# A minibinder against a Thalassolituus PilZ domain-containing protein

The starting design was a minibinder that lay against its target, a PilZ domain-containing protein from Thalassolituus, using a helix and two strands.

Target sequence: MPNDVIDKMAESPKSSNPTQIGSSDDALINDFKIVFKRRDWLCIFHGDQDGQLSWLSTEGLVVTAAKRLPVGCQVWISLRSPYHILHRIPADIVRAEPCKNSFRYSMRFQLEELPEEGRRGARMVLQQLTHSLQH

Starting binder: DQEKTVTIEEAKKLLKEFQKMVDEAWKKGDDDDDNFFIFSVQEDNKGKAKVYFFRRRRKKKKKKKKKK

Predicted complex (target, then binder):
């Protein structure tokens, strides 16, 4: 049995028929809106950028975006899904891969910078979002 | 930093209001690093929604920077 068939079958009757309005619905990765910008004072000169999300976990995410930022750059991330908003999550860029006219960034959340209640809340929401994306 | 139960319609309305607030906060360019917040909606099994909101309290902390 070919292994790749299972991955392709996931596009079929997988998802997006929520039985109720609410946050327990599965979310498609394309429903996420990601915006991020540098955390330092140079953000005045560089502005923000939209990111196309390709992967999310409780530890980080991968986005594709147009503007160049160096590895190690610290950023604020605003992550929005249909039922959740995480505004100004601290993170840093741990990998940047050039693509055609853009860059694919791997970013690691720095949740330890948040106060304890916010850290727990952010982790909880990230767990819910990651679970929804997996099915 | 508070949690409350509301109707589904109220939860949708709040979600739109917070989305607008996020858009405005990004555009404003934030002088203050204390503007982290979370908004989350969970539907309960009674046809209502539990809304979770947390905001880091803005600290005007000039006094703490005055330690020796």
């Amino acid at each position: 049995m070919p292994n790749d068939v299972i991955d392709k079958m996931a596009e079929s009757p997988k998802s997006s028929n929520p039985t109720q309005i609410g946050s327990s619905d599965d979310a498609l990765i394309n429903d996420f809106k990601i915006v991020f910008k540098r955390r330092d004072w140079l953000c005045i000169f560089h502005g923000d950028q939209d990111g196309q999300l390709s992967w999310l976990s409780t530890e980080g995410l991968v986005v594709t975006a147009a503007k160049r930022l160096p590895v190690g750059c610290q950023v604020w991330i605003s992550l929005r899904s249909p039922y959740h908003i995480l505004h100004r999550i601290p993170a840093d860029i741990v990998r940047a891969e050039p693509c055609k006219n853009s860059f694919r960034y791997s970013m690691r959340f720095q949740l330890e910078e948040l106060p304890e209640e916010g850290r727990r809340g952010a982790r909880m929401v990230l767990q819910q979002l990651t679970h929804s994306l997996q099915h | 930093d508070q949690e409350k139960t509301v109707t589904i319609e109220e939860a949708k309305k709040l979600l739109k209001e917070f989305q607008k607030m996020v858009d405005e906060a990004w555009k404003k360019g934030d002088d203050d690093d204390d503007n982290f917040f979370i908004f989350s909606v969970q539907e309960d099994n009674k046809g209502k929604a539990k809304v979770y909101f947390f905001r880091r309290r803005r600290k005007k902390k000039k006094k703490k920077k005055k330690k020796k």

One binder strand paired with the target's backbone, joining Phe37, Phe39 and Val41 to target His87, Ile85 and Tyr83. From the helix, Trp26 rested in a patch including target Trp76 and His87, and Asp23 formed a salt bridge with target Arg80. On the neighbouring strand, Tyr52 and Phe54 leaned against a target helix.

Every structure and outcome here was computed, not measured. Each design was compared with the best so far, the parent sequence, and all substitutions were in the binder.

## The strands and the target's helix

We begin with Phe36Asp/Gln42Arg. Phe36 had packed against target Arg88 and Leu114, and Gln42 had hydrogen-bonded to target Gln128. The pair yielded a binder predicted to be equivalent to the starting design, which remained the parent. Asp36 formed a salt bridge with Arg88, while Arg42 only grazed Gln128. The new charge pairing may have offset the lost contacts.

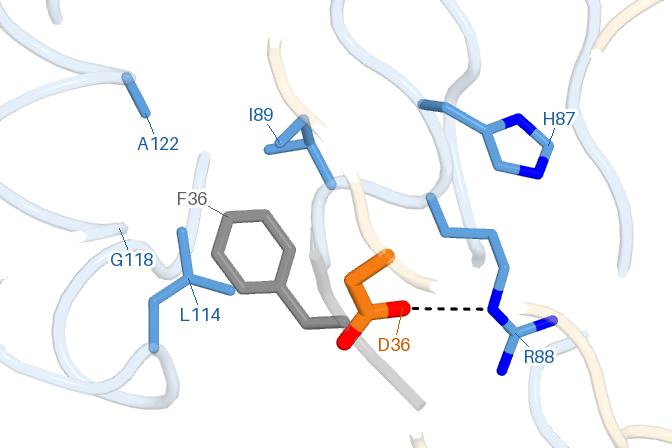
Phe36Asp near target Arg88 and Leu114, with the old side chain gray, the new one orange and target residues blue. In every panel, a dashed line is a polar contact in that particular model; the discussion ignores those that don't recur across predictions.

Next came Phe18Arg/Arg56Tyr. Phe18 had brushed target Ile85, and Arg56 had rested on target Pro115. This variant performed better in the predictions and became the parent sequence. Arg18 stayed marginal, and Tyr56 kept the proline contact. Aromatic rings often sit well on proline, a plausible explanation, though neither substitution was tested alone.

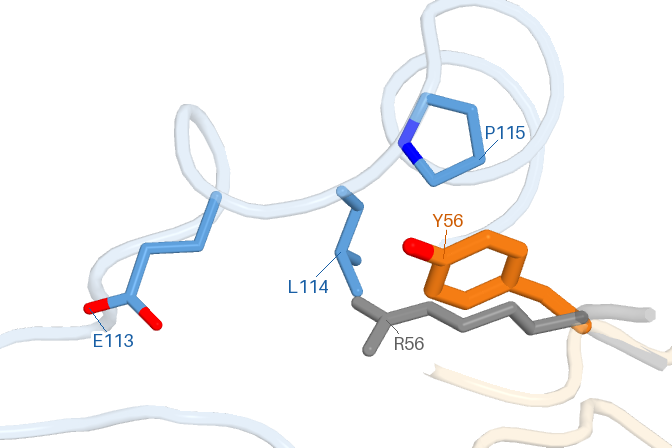
Arg56Tyr beside target Leu114 and Pro115.

In Gln2Lys/Ser40Thr/Phe54Arg, Gln2 had hydrogen-bonded to target Glu117, Ser40 to target His84, and Phe54 had covered target Glu117 and Gly118. The computation placed this design level with the parent sequence, and it was set aside. Arg54 gained a salt bridge to Glu117, but both hydrogen bonds disappeared, as did binder Tyr52's packing. Gains and losses perhaps cancelled.

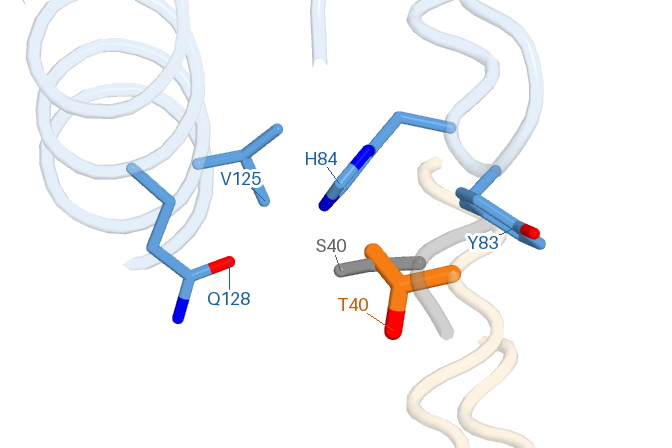
Ser40Thr near target His84 and Gln128.

Gly29Lys/Ile38Val changed a loop glycine that skimmed target Lys37 and an isoleucine seated among target Leu86, Gly121, Ala122 and Val125. The predicted verdict was neutral, so the parent stayed. Lys29 found no lasting partner, and Val38 kept its neighbours except Ala122. This hydrophobic patch apparently accepted a slightly smaller branched side chain.

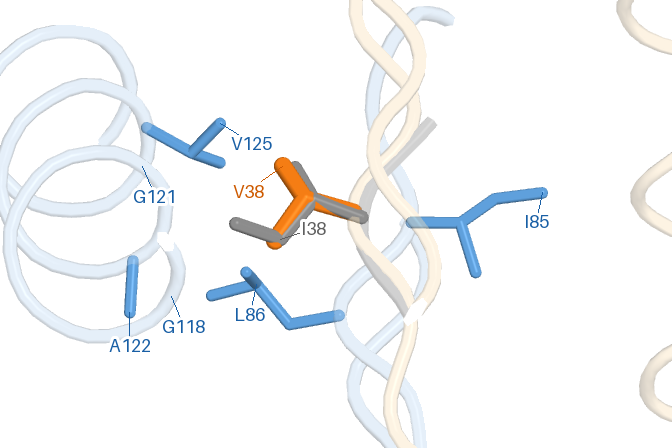
Ile38Val among target Leu86, Gly121, Ala122 and Val125.

## The binder's helix and its surroundings

Val22Ala shortened a helix residue that had packed against target Arg80 and His87. The computed binding call was an improvement, and the substitution was carried forward. Ala22 made only glancing contact with those residues and target Ile85. Since this was the sole change, it earned the credit; less bulk may have let the helix settle more comfortably.

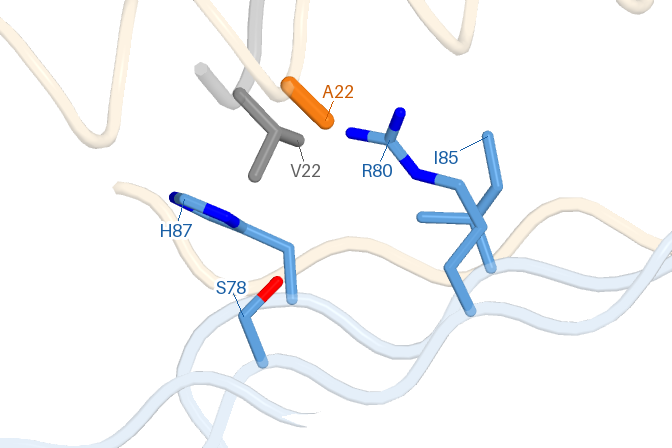
Val22Ala facing target Arg80, Ile85 and His87.

Asp30Pro/Asn35Asp/Glu43Arg altered peripheral residues: Asp30 had grazed target Arg88, Asn35 target His87 and Arg88, and Glu43 target Tyr83. The result was a binder modelled as equivalent to the parent sequence, and it was not kept. Pro30 reached target Cys43 and Ile44, Asp35 remained marginal, and Arg43 had no steady contact. These edge positions seemed to matter little.

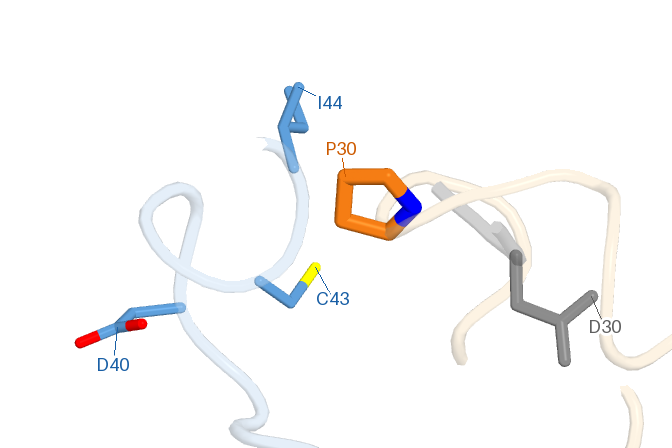
Asp30Pro near target Cys43 and Ile44, with the old binder laid onto the new pose.

In Arg18Asn/Phe54Gln, the arginine had lain just within reach of target Ile85, and the phenylalanine on target Glu117 and Gly118. The variant was predicted to perform worse than the parent sequence and was dropped. Gln54 hydrogen-bonded to Glu117's backbone but left Gly118, while Asn18 remained peripheral. Asparagine's poor fit in helices could have contributed, as could losing the ring without gaining a salt bridge.

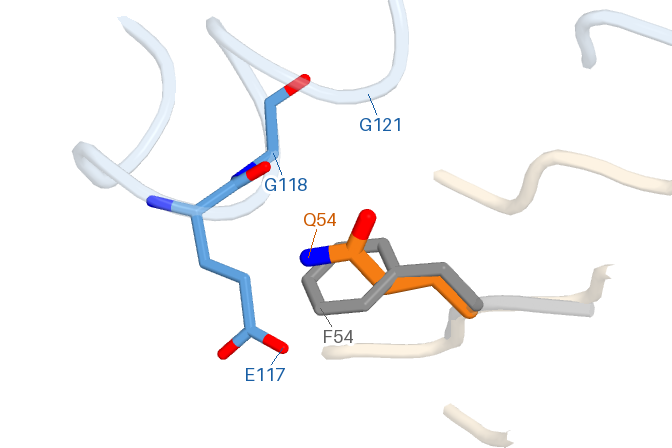
Phe54Gln beside target Glu117 and Gly118.

Leu15Tyr enlarged a helix residue that had rested on target Tyr83. The prediction put it below the parent sequence, which was retained. Yet Tyr15 spread across target Pro82 through Ile85 and hydrogen-bonded to the backbone of target Ser81. These added contacts did not explain the decline.

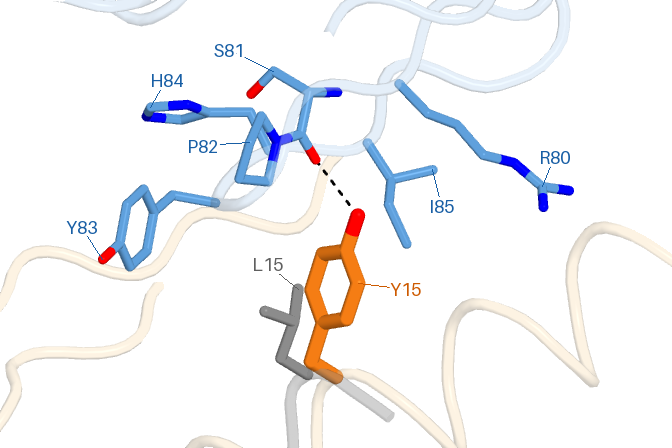
Leu15Tyr alongside target Ser81, Pro82, Tyr83 and Ile85.

## Around the target's Arg80 and His87

Consider Gln19Ala/Phe36Leu. Gln19 had packed on target Arg80 and Ile85, with a backbone hydrogen bond to Arg80, and Phe36 had touched target Leu114. The predicted verdict was strongly unfavorable, and the pair was discarded. Ala19 lost the hydrogen bond and most of its packing, whereas Leu36 still reached Leu114. Trimming both side chains together may have been costly, but the contacts hardly accounted for so large a drop.

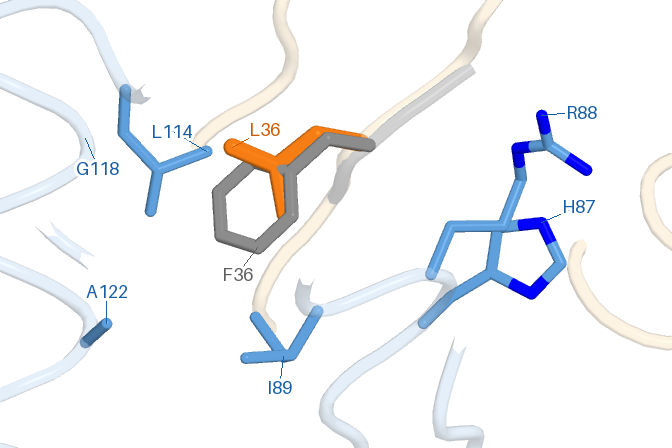
Phe36Leu near target Arg88 and Leu114.

Gln19Ala/Ala25Asp/Gln42Lys replaced the same glutamine, along with Ala25, which skimmed target His87, and Gln42, now barely reaching target Gln128. Predicted binding improved, making this the parent sequence. Asp25 hydrogen-bonded to His87 and formed a salt bridge with target Arg88. Ala19 packed on Arg80, and Lys42 stayed marginal. An acid suited that histidine and arginine pair and was the likeliest contributor, although it was never isolated.

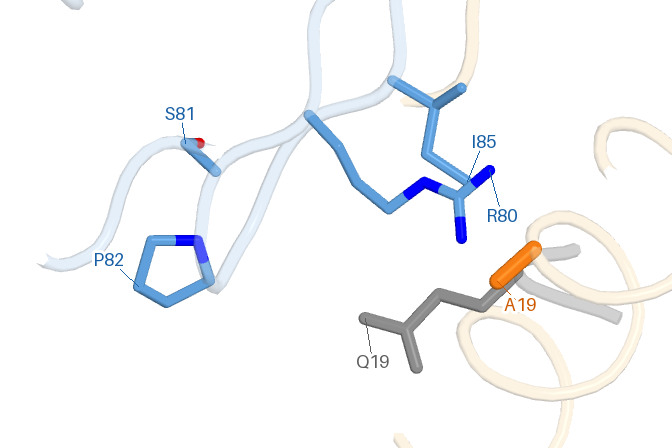
Gln19Ala near target Arg80 and Ile85.

Ala19Met/Asp25Glu/Phe39Tyr changed the alanine on target Arg80, the aspartate engaging target His87 and Arg88, and the phenylalanine backbone-paired with target Ile85. It yielded a looser predicted binder and was not adopted. Met19 and Tyr39 both packed on Ile85, but Glu25 lost the salt bridge and hydrogen bond. The charge was unchanged, suggesting that aspartate's shorter reach mattered.

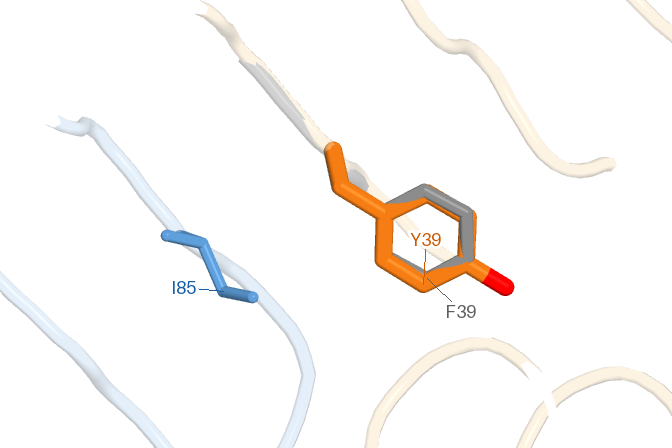
Phe39Tyr beside target Ile85.

## Along the paired strands

In Asp34Tyr/Val41Met, Asp34 had lain against target Trp76, and Val41 had both packed and backbone-paired with target Tyr83. This variant outperformed the parent sequence in the modelling and replaced it. Tyr34 contacted Trp76 and target Arg88, while Met41 preserved the Tyr83 interactions. An aromatic ring between tryptophan and arginine, or flexible methionine against tyrosine, could have supplied better packing.

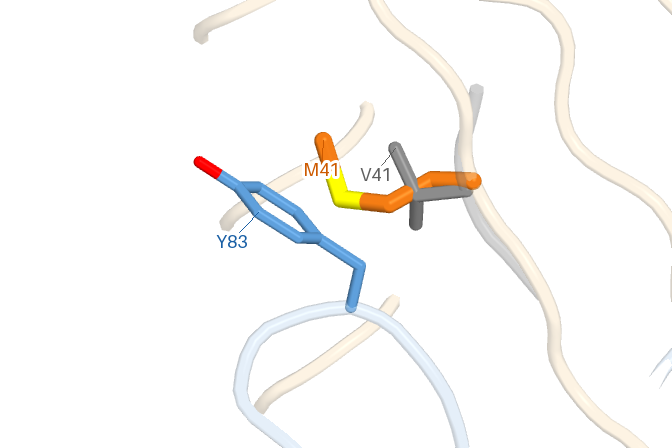
Val41Met against target Tyr83.

Leu15Tyr/Phe36Leu/Phe37Ile replaced residues resting on target Ile85, Leu114 and His87, respectively. The computation placed it level with the parent sequence, which stood. Tyr15 again spread out and bonded to target Ser81's backbone, Leu36 kept Leu114, and Ile37 retained its packing and backbone pairing with His87. Binder Ala19 and Ser40 lost hydrogen bonds, perhaps offsetting any gain.

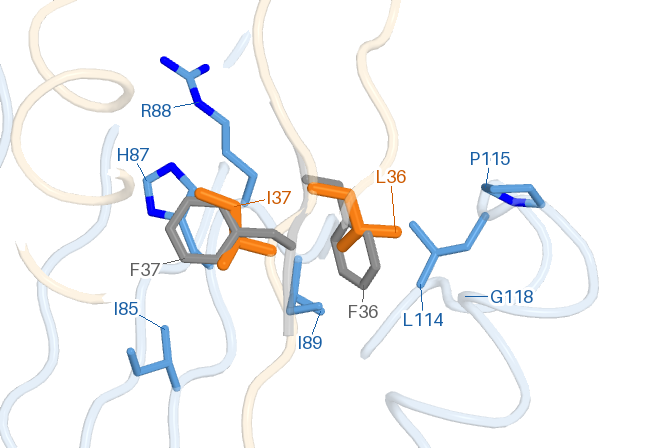
Phe36Leu/Phe37Ile near target His87, Arg88 and Leu114.

Then came Ala22His/Phe39Ser. Ala22 had packed on target His87, and Phe39 had packed and paired with target Ile85. The predicted verdict was heavily unfavorable, and neither substitution was kept. His22 touched both target residues, and Ser39 maintained the pairing and some packing. Histidine may have crowded a position where alanine had beaten valine, or serine may have removed too much hydrophobic support.

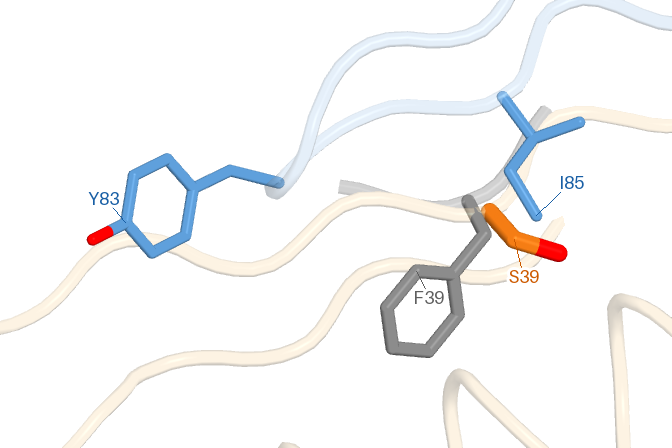
Phe39Ser near target Tyr83 and Ile85.

In Ala19Gln/Asp30Glu/Tyr52Leu, Ala19 had a backbone hydrogen bond to target Arg80, Asp30 brushed target Ile44, and Tyr52 covered target Gly121 and Met124. The computed binding call was unchanged, and so was the parent. Gln19 regained packing on Arg80 and target Ile85, and Glu30 bonded to target Trp41's backbone, but Leu52 scarcely reached Met124. The additions may have balanced the missing ring.

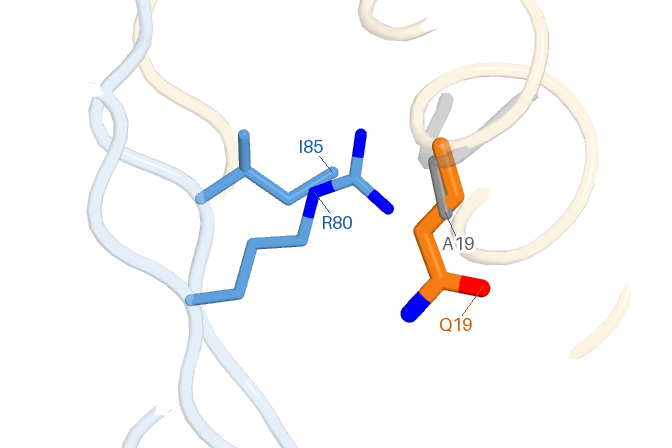
Ala19Gln beside target Arg80 and Ile85.

Leu15Tyr/Phe37Ile revisited the leucine on target Ile85 and the phenylalanine paired with target His87. It yielded a binder predicted to match the parent sequence and was not retained. Tyr15 made its broad contacts again, and Ile37 preserved the pairing. Because the outcome was the same with Phe36Leu included, leucine at binder position 36 appeared tolerable in this background.

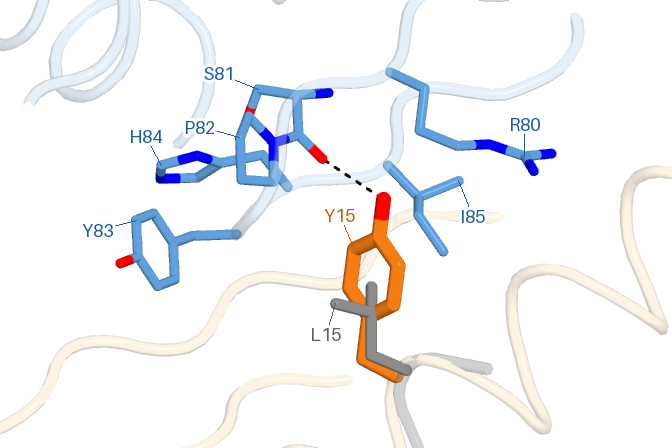
Leu15Tyr near target Arg80, Ser81, Pro82 and Tyr83.

## The whole interface

The best design carried Phe18Arg/Gln19Ala/Val22Ala/Ala25Asp/Asp34Tyr/Val41Met/Gln42Lys/Arg56Tyr. It was predicted to bind far better than the starting design, with a confidently modelled interface.

Final binder: DQEKTVTIEEAKKLLKERAKMADEDWKKGDDDDYNFFIFSMKEDNKGKAKVYFFRYRRKKKKKKKKKK

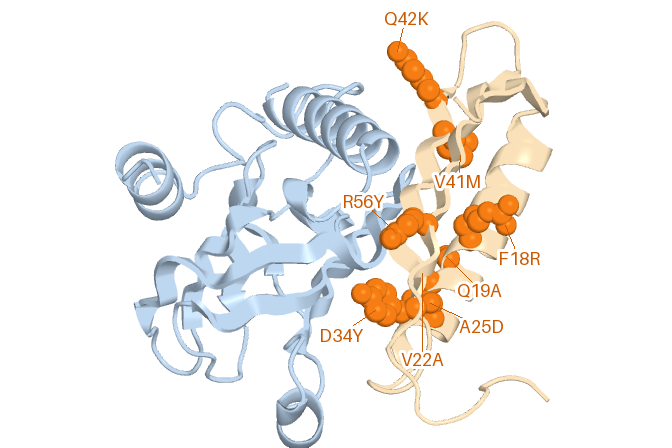
The final complex, with the target pale blue, the binder pale orange and side chains that differ from the start as orange spheres.

The predictions favored a binder whose positions 37, 39 and 41 paired with the backbone of target His87, Ile85 and Tyr83, carrying sizeable hydrophobic side chains. Nearby, they favored isoleucine or valine at 38 against target Leu86, and aromatic rings at 34 by target Trp76 and at 56 on target Pro115. Rings at 52 and 54 covered the target's helix, though some replacements were tolerated.

On the binder's helix, the favored arrangement was a small residue at 22 and aspartate at 25, facing target His87 and Arg88. Trp26 and the Asp23 salt bridge to target Arg80 persisted, but neither was varied. Apart from Val22Ala, the gains came from combinations, leaving individual contributions uncertain.

The predictions argued most strongly against Ala22His/Phe39Ser and Gln19Ala/Phe36Leu, although each member of the latter pair was tolerated in other company. They also disfavored Arg18Asn/Phe54Gln and the design that lengthened Asp25 to glutamate. Tyrosine at 15 never improved predicted binding despite its wide reach, so extra contacts alone were a poor reason to enlarge a side chain.